Mutational analysis of a minibinder against an expansin-like EG45 domain

A phenylalanine set in a glycine-rich loop marks one side of the site examined here, which also spans several strands and neighboring loops. The target is an expansin-like EG45 domain-containing protein from leotiomyceta, and the binder is a helical protein of 63 residues. All structures and binding outcomes below are computational predictions, not measurements.

Target sequence: MLTILPFTAFLGLAAAQTYKASFTKYGAGDSFGSPNCNTKTAACGFYTQPGYSAAVSQNLFGVGPGAGAGPACGTCWKVTANTDSSGNRLSNAGNSIVVQVNNLCPAQGNPLCSQNGLSGTNQYGTNVNFDLCSDSGAAGALFGNSGVGLAVGTATKVSCS

Starting binder sequence: QKYKYKMKFKDIDDLYKQMEKIYKEEKIPPDIQHEMNQTIYDMEAAGFTPEEILKHLVKKFNI

Here is the predicted structure of the unmutated complex.
Amino acid sequence: MLTILPFTAFLGLAAAQTYKASFTKYGAGDSFGSPNCNTKTAACGFYTQPGYSAAVSQNLFGVGPGAGAGPACGTCWKVTANTDSSGNRLSNAGNSIVVQVNNLCPAQGNPLCSQNGLSGTNQYGTNVNFDLCSDSGAAGALFGNSGVGLAVGTATKVSCS
Amino acid sequence: QKYKYKMKFKDIDDLYKQMEKIYKEEKIPPDIQHEMNQTIYDMEAAGFTPEEILKHLVKKFNI
């Protein structure tokens, strides 16, 4: 009698990629010349679909500046914000959205994005950083009325469907 | 007055070095430093020069 119900499925899916994550924002195309971050000129080279997008830290993105699309391009992540940068619980702690990766947060100039591999951490103790594209609505949706520009929580790889 | 910072750069790396000085001198919070550096990356990818990028950052972030 075979009772390998969900355990066998979990062996393949128990490797679900969940990271401790920091969250920041960027983009906000404007009359001063800032480019819209929902554009094909993002590192992954495709137009953003309706939905939320983010740049990810170089350790997750998989390549550096000028190398085009990395292995993380097109992947989707449930991102959950829990605390501010000081470790204090957000007013909307546990708020989550799904983002699609379309851009690189380069390690150069960005300590939040310069982790050494996926087990390395930045100054907030997080393995990855998701830089939320404001033009996609992601920054507004995740941060809500919390009043922060930097949050800490988790990121879990999910299906884009 | 508007150009209190170095406004000519050899390359994008030179701009990033100038930004480190600006962040320290102006006491820019880490989340804003990060936003500004991501903007540099995106604007360079869109074909802007380091000089154009810094002029933009000065206006957008009021530095």

Binder helix 2 initially supplies most of the contacts, while helix 1 reaches target Q108 and helix 3 meets the loop bearing target F32. Mutations are always in the binder, and each variant is compared with the parent sequence, the best design up to that point.

Variant 1. N37G and F48M are introduced together. In helix 2, N37 lies against target G109 and hydrogen-bonds to its backbone, while the loop residue F48 grazes target G33. Predicted binding is greatly improved, and both mutations are carried forward. G37 touches target G109 and N110 only lightly, and M48 has no persistent contact. However, binder Y16 gains contact with target G109, and binder Q38 gains a backbone hydrogen bond to target N110 as binder H34 loses its bond there. Removing the asparagine side chain may let this loop settle closer, although neither mutation is isolated.

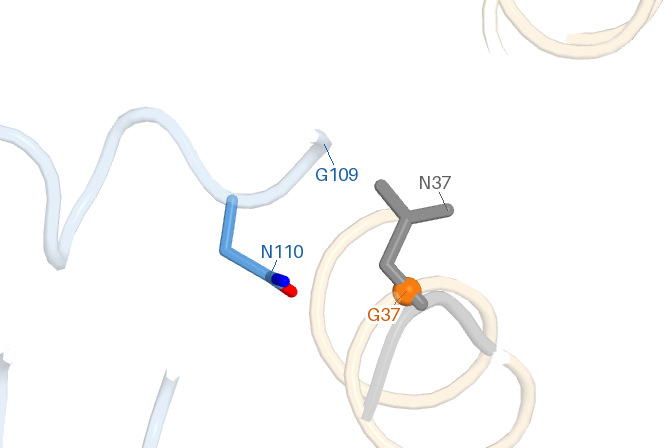
N37G beside target G109 and N110, with the old side chain in gray, the new one in orange and target residues in blue. Here and below, any dashes link polar atoms that lie close in one sampled model; the text counts only contacts that most of the models share.

Variant 2. D13E lengthens a helix 1 residue that hydrogen-bonds to target Q108. H34K replaces a helix 2 histidine that contacts target T24, L112 and D131, hydrogen-bonding to T24 and D131. Predicted binding is essentially unchanged, and the parent sequence is kept. K34 preserves the packing, forms a salt bridge with target D131 and bonds to the backbone of target K25, whereas E13 scarcely reaches Q108. Gains and losses may cancel, or neither may matter much.

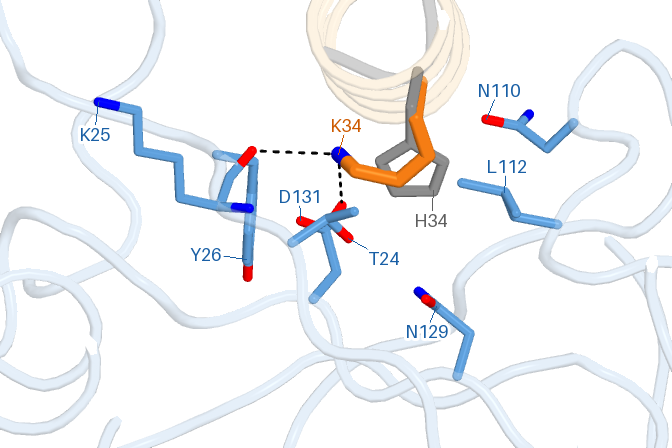
H34K with target T24, K25, L112 and D131.

Variant 3. H34L removes the histidine bonded to target T24 and D131, and Y41H replaces a helix 2 tyrosine resting on target P65, L104 and P106. The pair is strongly disfavored by the calculation. No reliable binding pose emerges. The smaller, more polar histidine may cover the proline and leucine surface poorly, but this variant alone cannot separate the two mutations.

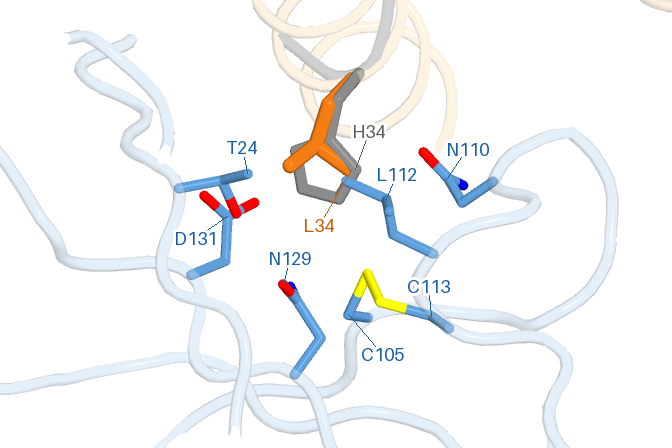
H34L near target T24, L112 and D131, with the variant superimposed on the parent pose.

Variant 4. M43A shortens a helix 2 methionine that contacts target P35. The mutation is computed to be favorable and enters the parent sequence. A43 now lies against target F32, as does binder M48. In helix 3, H56 exchanges its contacts with target S34 for a hydrogen bond to target D30, and K59 leaves F32. A small side chain probably gives this target loop room to fit against the binder.

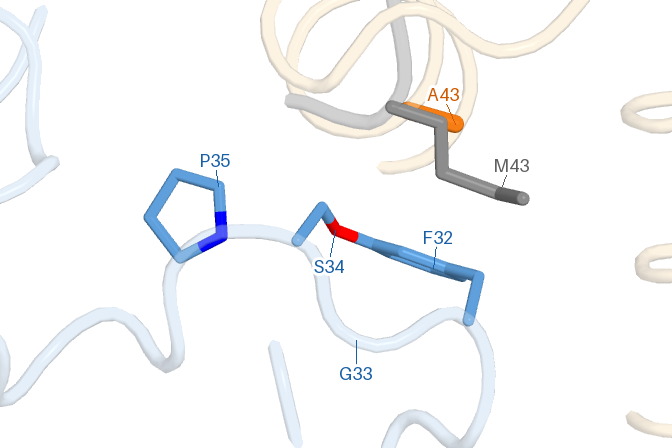
M43A beside target F32, G33, S34 and P35.

Variant 5. A43V enlarges the alanine that contacts target F32. Predicted binding is reduced, so alanine stays. V43 only brushes target G33, S34 and P35, binder M48 shifts from F32 to G33, and binder H56 loses its bond to target D30. Since both valine and methionine fare worse than alanine, space here appears limited.

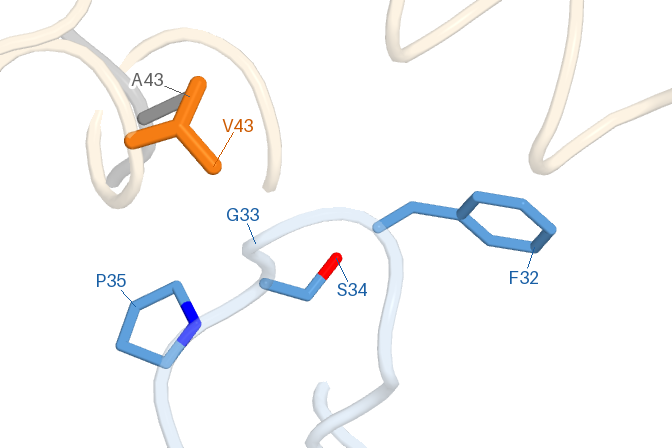
A43V next to target residues F32 through P35.

Variant 6. Y16L replaces the helix 1 tyrosine lying on target Q108 and G109, and A46P alters a helix 2 residue with no lasting target contact. This combination is computed to be highly unfavorable, and the binder cannot be placed with confidence. Leucine lacks the flat ring that covers the loop, and proline, having no backbone NH, could distort the helix. Either may be responsible.

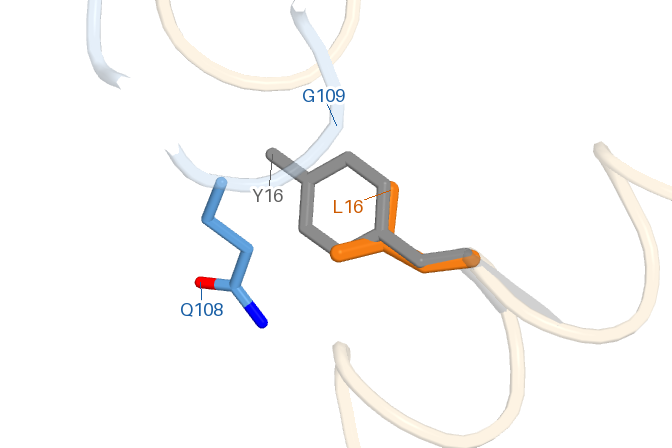
Y16L near target Q108 and G109, with the variant overlaid on the parent pose.

Variant 7. G37N restores asparagine where glycine lightly touches target G109 and N110, while Y41N removes the ring on target P65, L104 and P106. Predicted binding is sharply reduced, with no dependable pose. The starting design docks with N37, so loss of the tyrosine's nonpolar contact is the likelier cause, though the reversal may contribute.

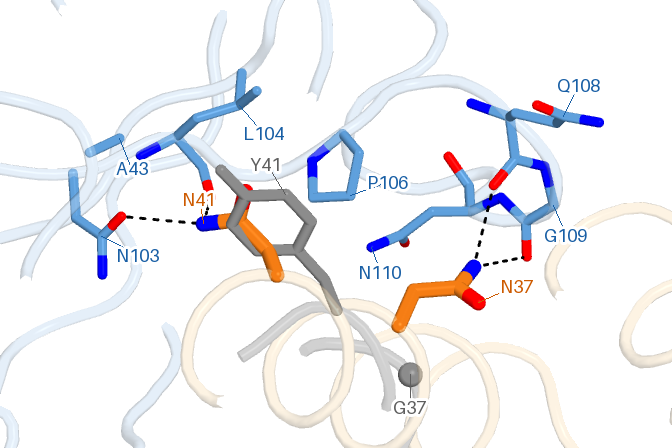
Y41N and G37N with target L104, P106, G109 and N110.

Variant 8. H34Y enlarges the residue lodged among target T24, N110, L112 and D131. E35Q neutralizes its neighbor, which grazes target K25 and Y26. The calculation strongly disfavors the variant and yields no convincing pose. Tyrosine may be too bulky for this recess, although loss of the negative charge near K25 could also matter.

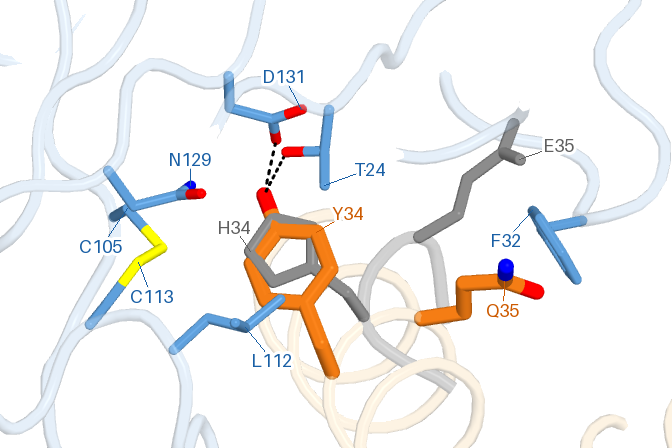
H34Y and E35Q with target T24, C105, L112 and D131.

Variant 9. Q38R changes a central helix 2 glutamine that contacts target Y26, C105 and D131 and hydrogen-bonds to the backbone of target L104. H56I replaces a helix 3 histidine that touches target F32 and bonds to target D30. Predicted binding is markedly reduced. R38 keeps the L104 bond and forms a salt bridge with D131, but leaves C105. I56 makes only glancing contact, and binder A43 and M48 both lose F32, although binder K59 regains it. The salt bridge apparently fails to offset this rearrangement, which cannot be assigned to either mutation alone.

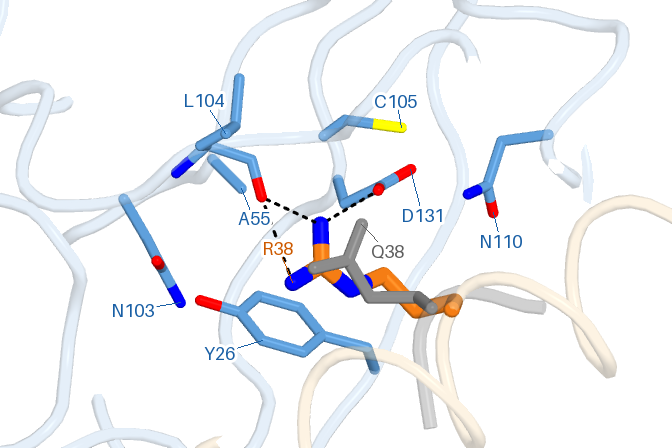
Q38R among target Y26, L104, C105 and D131.

Variant 10. D31T alters a helix 2 aspartate lying on target G149 and L150, and Q38H replaces the glutamine between target Y26, C105 and D131. The pair is computed to be very unfavorable. T31 retains only L150, while H38 keeps the glutamine's contacts and adds a hydrogen bond to D131. These modest differences do not explain so large an effect.

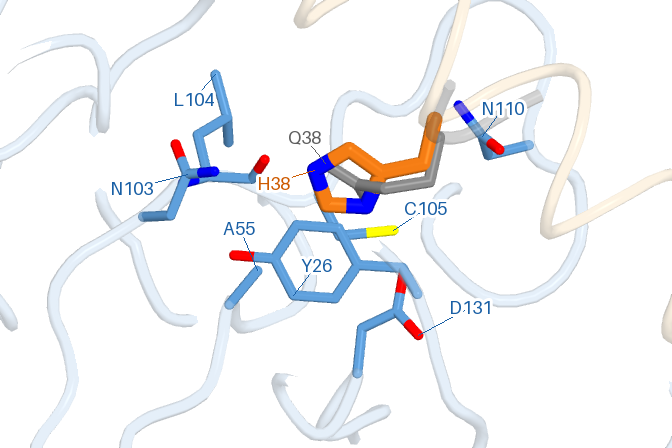
Q38H among target Y26, L104, C105 and D131.

Variant 11. D31M alone replaces the aspartate on target G149 and L150. It is heavily disfavored by the calculation, and no trustworthy pose is obtained. A nearby leucine evidently does not guarantee that a hydrophobic residue will fit. Aspartate's short length or its charge near the start of helix 2 may matter, but the contacts do not reveal why.

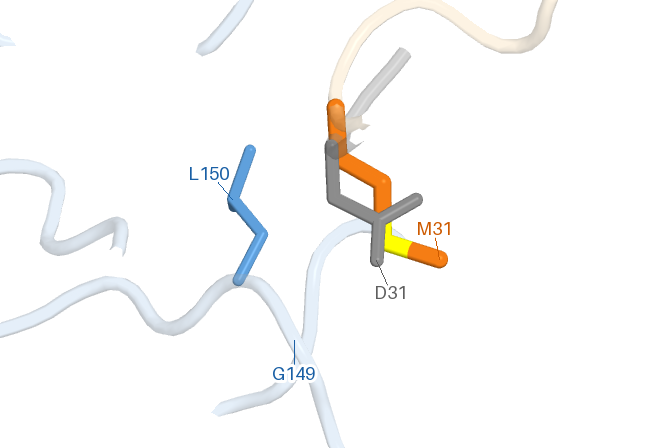
D31M beside target G149 and L150.

Variant 12. D42M replaces a helix 2 aspartate that touches target Y26 and hydrogen-bonds to target N103. Predicted binding is substantially reduced. M42 contacts target P35 instead, binder Q38 loses C105 and D131 on the target, and binder A43 loses target F32. The short polar link to N103 probably helps position the whole helix, and methionine cannot reproduce it.

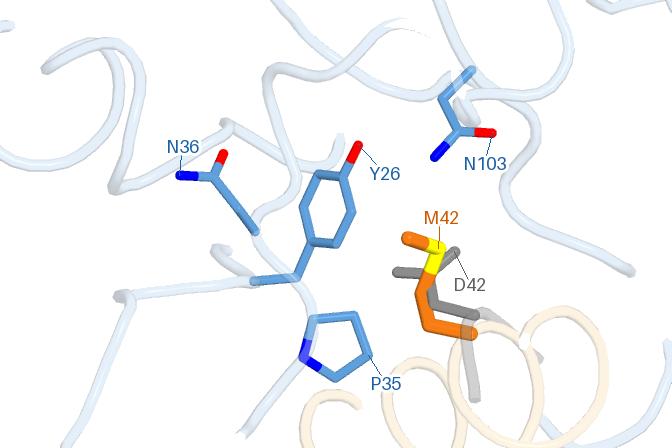
D42M with target Y26, P35 and N103.

Variant 13. Y16K substitutes lysine for the tyrosine covering target Q108 and G109. The calculation disfavors it by a wide margin. K16 makes only faint contact with Q108. Together with variant 6, this suggests that a broad ring suits the exposed loop backbone better than an aliphatic chain.

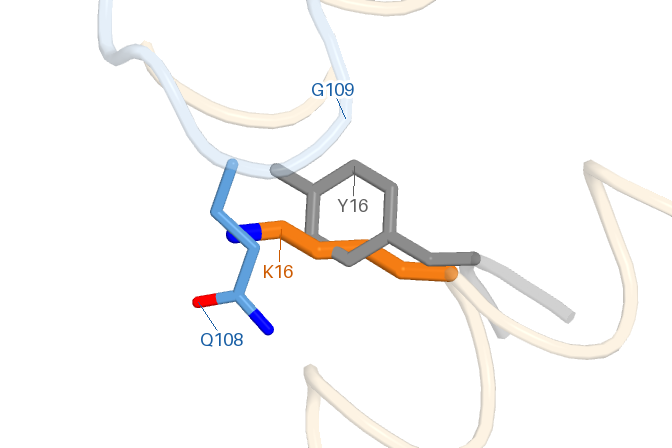
Y16K beside target Q108 and G109.

Variant 14. Y41L replaces the tyrosine on target P65, L104 and P106, with no other mutation. It is computed to be strongly unfavorable, leaving the pose unresolved. Hydrophobicity alone therefore seems insufficient. Aromatic rings stack well on prolines, and the tyrosine's size and flat face probably account for its advantage over leucine, histidine and asparagine.

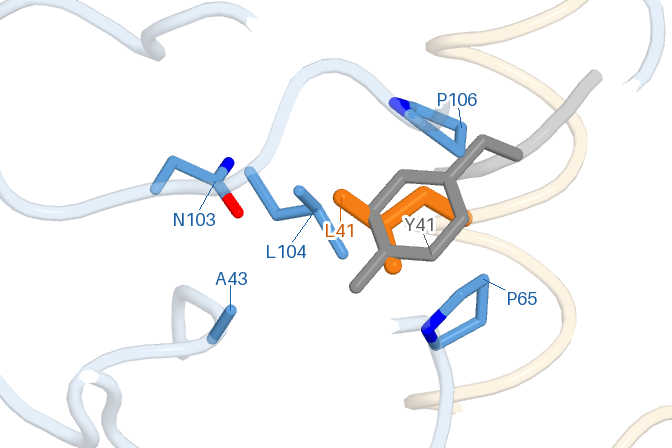
Y41L with target P65, L104 and P106.

Variant 15. H34L replaces the histidine that contacts target T24, N110, L112 and D131, and M48Y replaces the loop methionine on target F32. The variant is favored by the calculation and becomes the parent sequence. L34 gives up the histidine's hydrogen bonds but keeps its packing and also reaches target C105, while Y48 covers both F32 and G33. Better nonpolar fit may outweigh the lost polar contacts, which include those of binder Q38 with target N110 and binder H56 with target D30. Neither mutation can be credited alone, but the tolerance of leucine points to Y41H as the problem in variant 3.

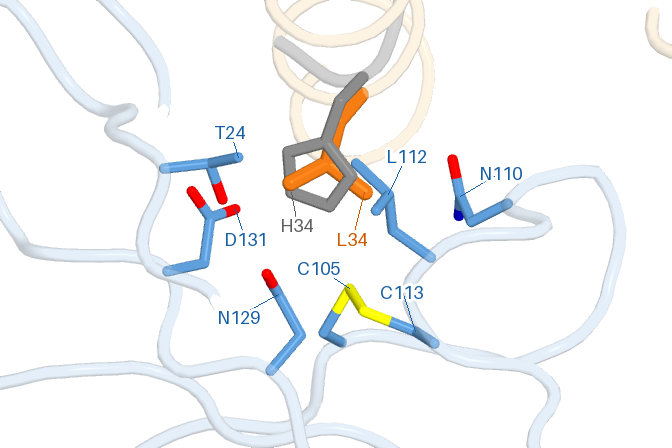
H34L among target T24, C105, N110, L112 and D131.

Variant 16. P30A replaces a helix 2 proline that skims target L112, Q123 and Y124, and D31E lengthens the aspartate on target G149 and L150. Predicted binding is reduced. A30 packs against Y124, E31 keeps the aspartate's partners, and helix 3 gains contacts with target D30 and F32. The contacts do not account for the decline, though proline and aspartate may better stabilize the first turn of the helix.

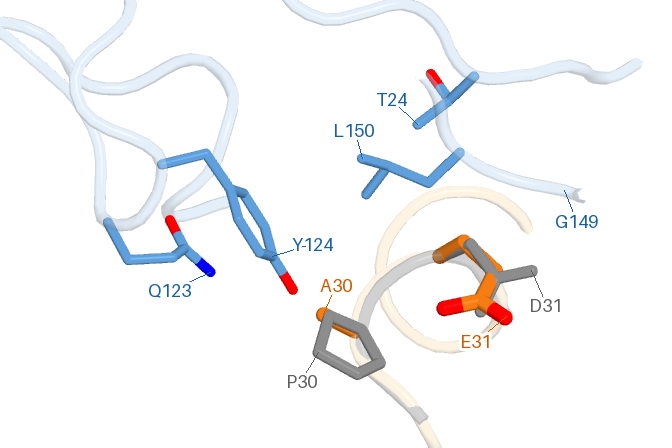
P30A and D31E with target Q123, Y124, G149 and L150.

Variant 17. L34I changes the leucine contacting target T24, C105, N110, L112 and D131, and Y48R replaces the ring on target F32 and G33. The pair is computed to be unfavorable. I34 no longer reaches C105 or D131, and binder Q38 also loses D131. R48 touches F32 and bonds to its backbone but leaves G33. Isoleucine's branching near the backbone and the loss of the aromatic face could each loosen the fit.

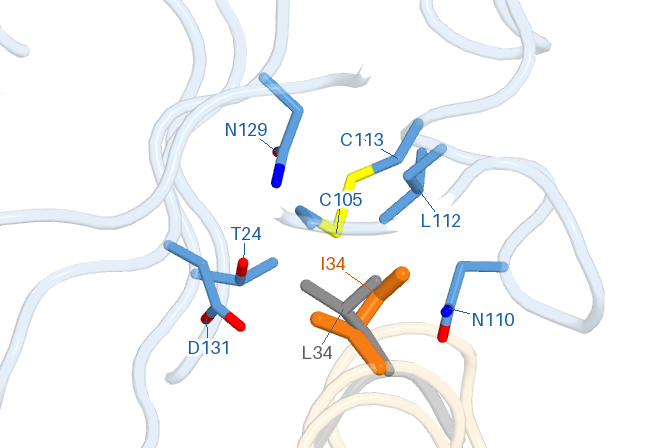
L34I among target T24, C105, N110, L112 and D131.

Variant 18. D42Q replaces the aspartate hydrogen-bonded to target N103. The calculation disfavors this mutation. Q42 lies against target Y26 and N36 without bonding to N103, and binder Q38 loses contact with target D131. As with methionine, a longer, neutral side chain seems unable to hold the geometry that aspartate provides.

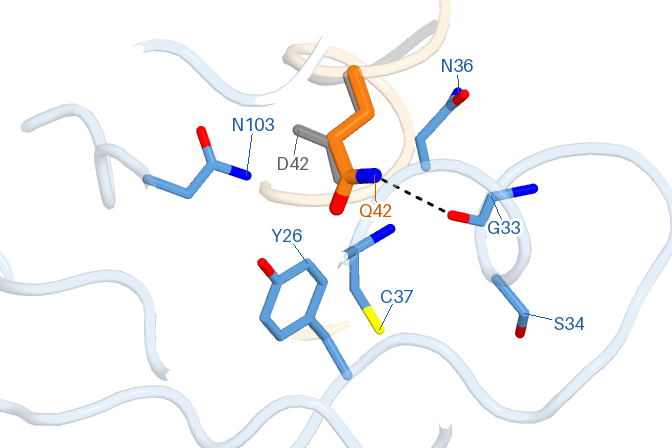
D42Q with target Y26, N36 and N103.

The best design overall is variant 15, which carries H34L, N37G, M43A and F48Y relative to the start. Its predicted binding is greatly improved over the starting design, and its interface is modelled with confidence.

Final binder sequence: QKYKYKMKFKDIDDLYKQMEKIYKEEKIPPDIQLEMGQTIYDAEAAGYTPEEILKHLVKKFNI

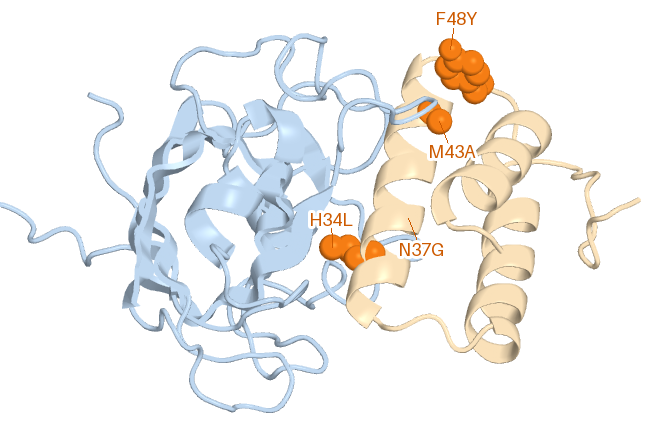
The final complex, with the target in pale blue, the binder in pale orange and side chains that differ from the start as orange spheres.

For this target, the predictions favor a central helix flanked by aromatic contacts. Single mutations give the clearest support to binder Y41 on target P65, L104 and P106, binder Y16 on target Q108 and G109, binder D42 bonded to target N103, and binder D31 against target G149 and L150. They also favor a small residue at binder position 43, where the final alanine lies on target G33 and forms a backbone hydrogen bond with it.

With support only from combined mutations, the predictions favor leucine at binder position 34 in the recess by target T24, C105 and L112, glycine at 37 beside target G109, and glutamine at 38 bonded to the target L104 backbone. The same holds for tyrosine at 48, which joins binder E52 and H56 around target F32. They disfavor replacing Y16 or Y41 with smaller or more flexible side chains, lengthening either key aspartate, and adding bulk at 43. Neither variant with a new salt bridge to target D131 improves predicted binding, so shape appears to be a better guide here than added charge.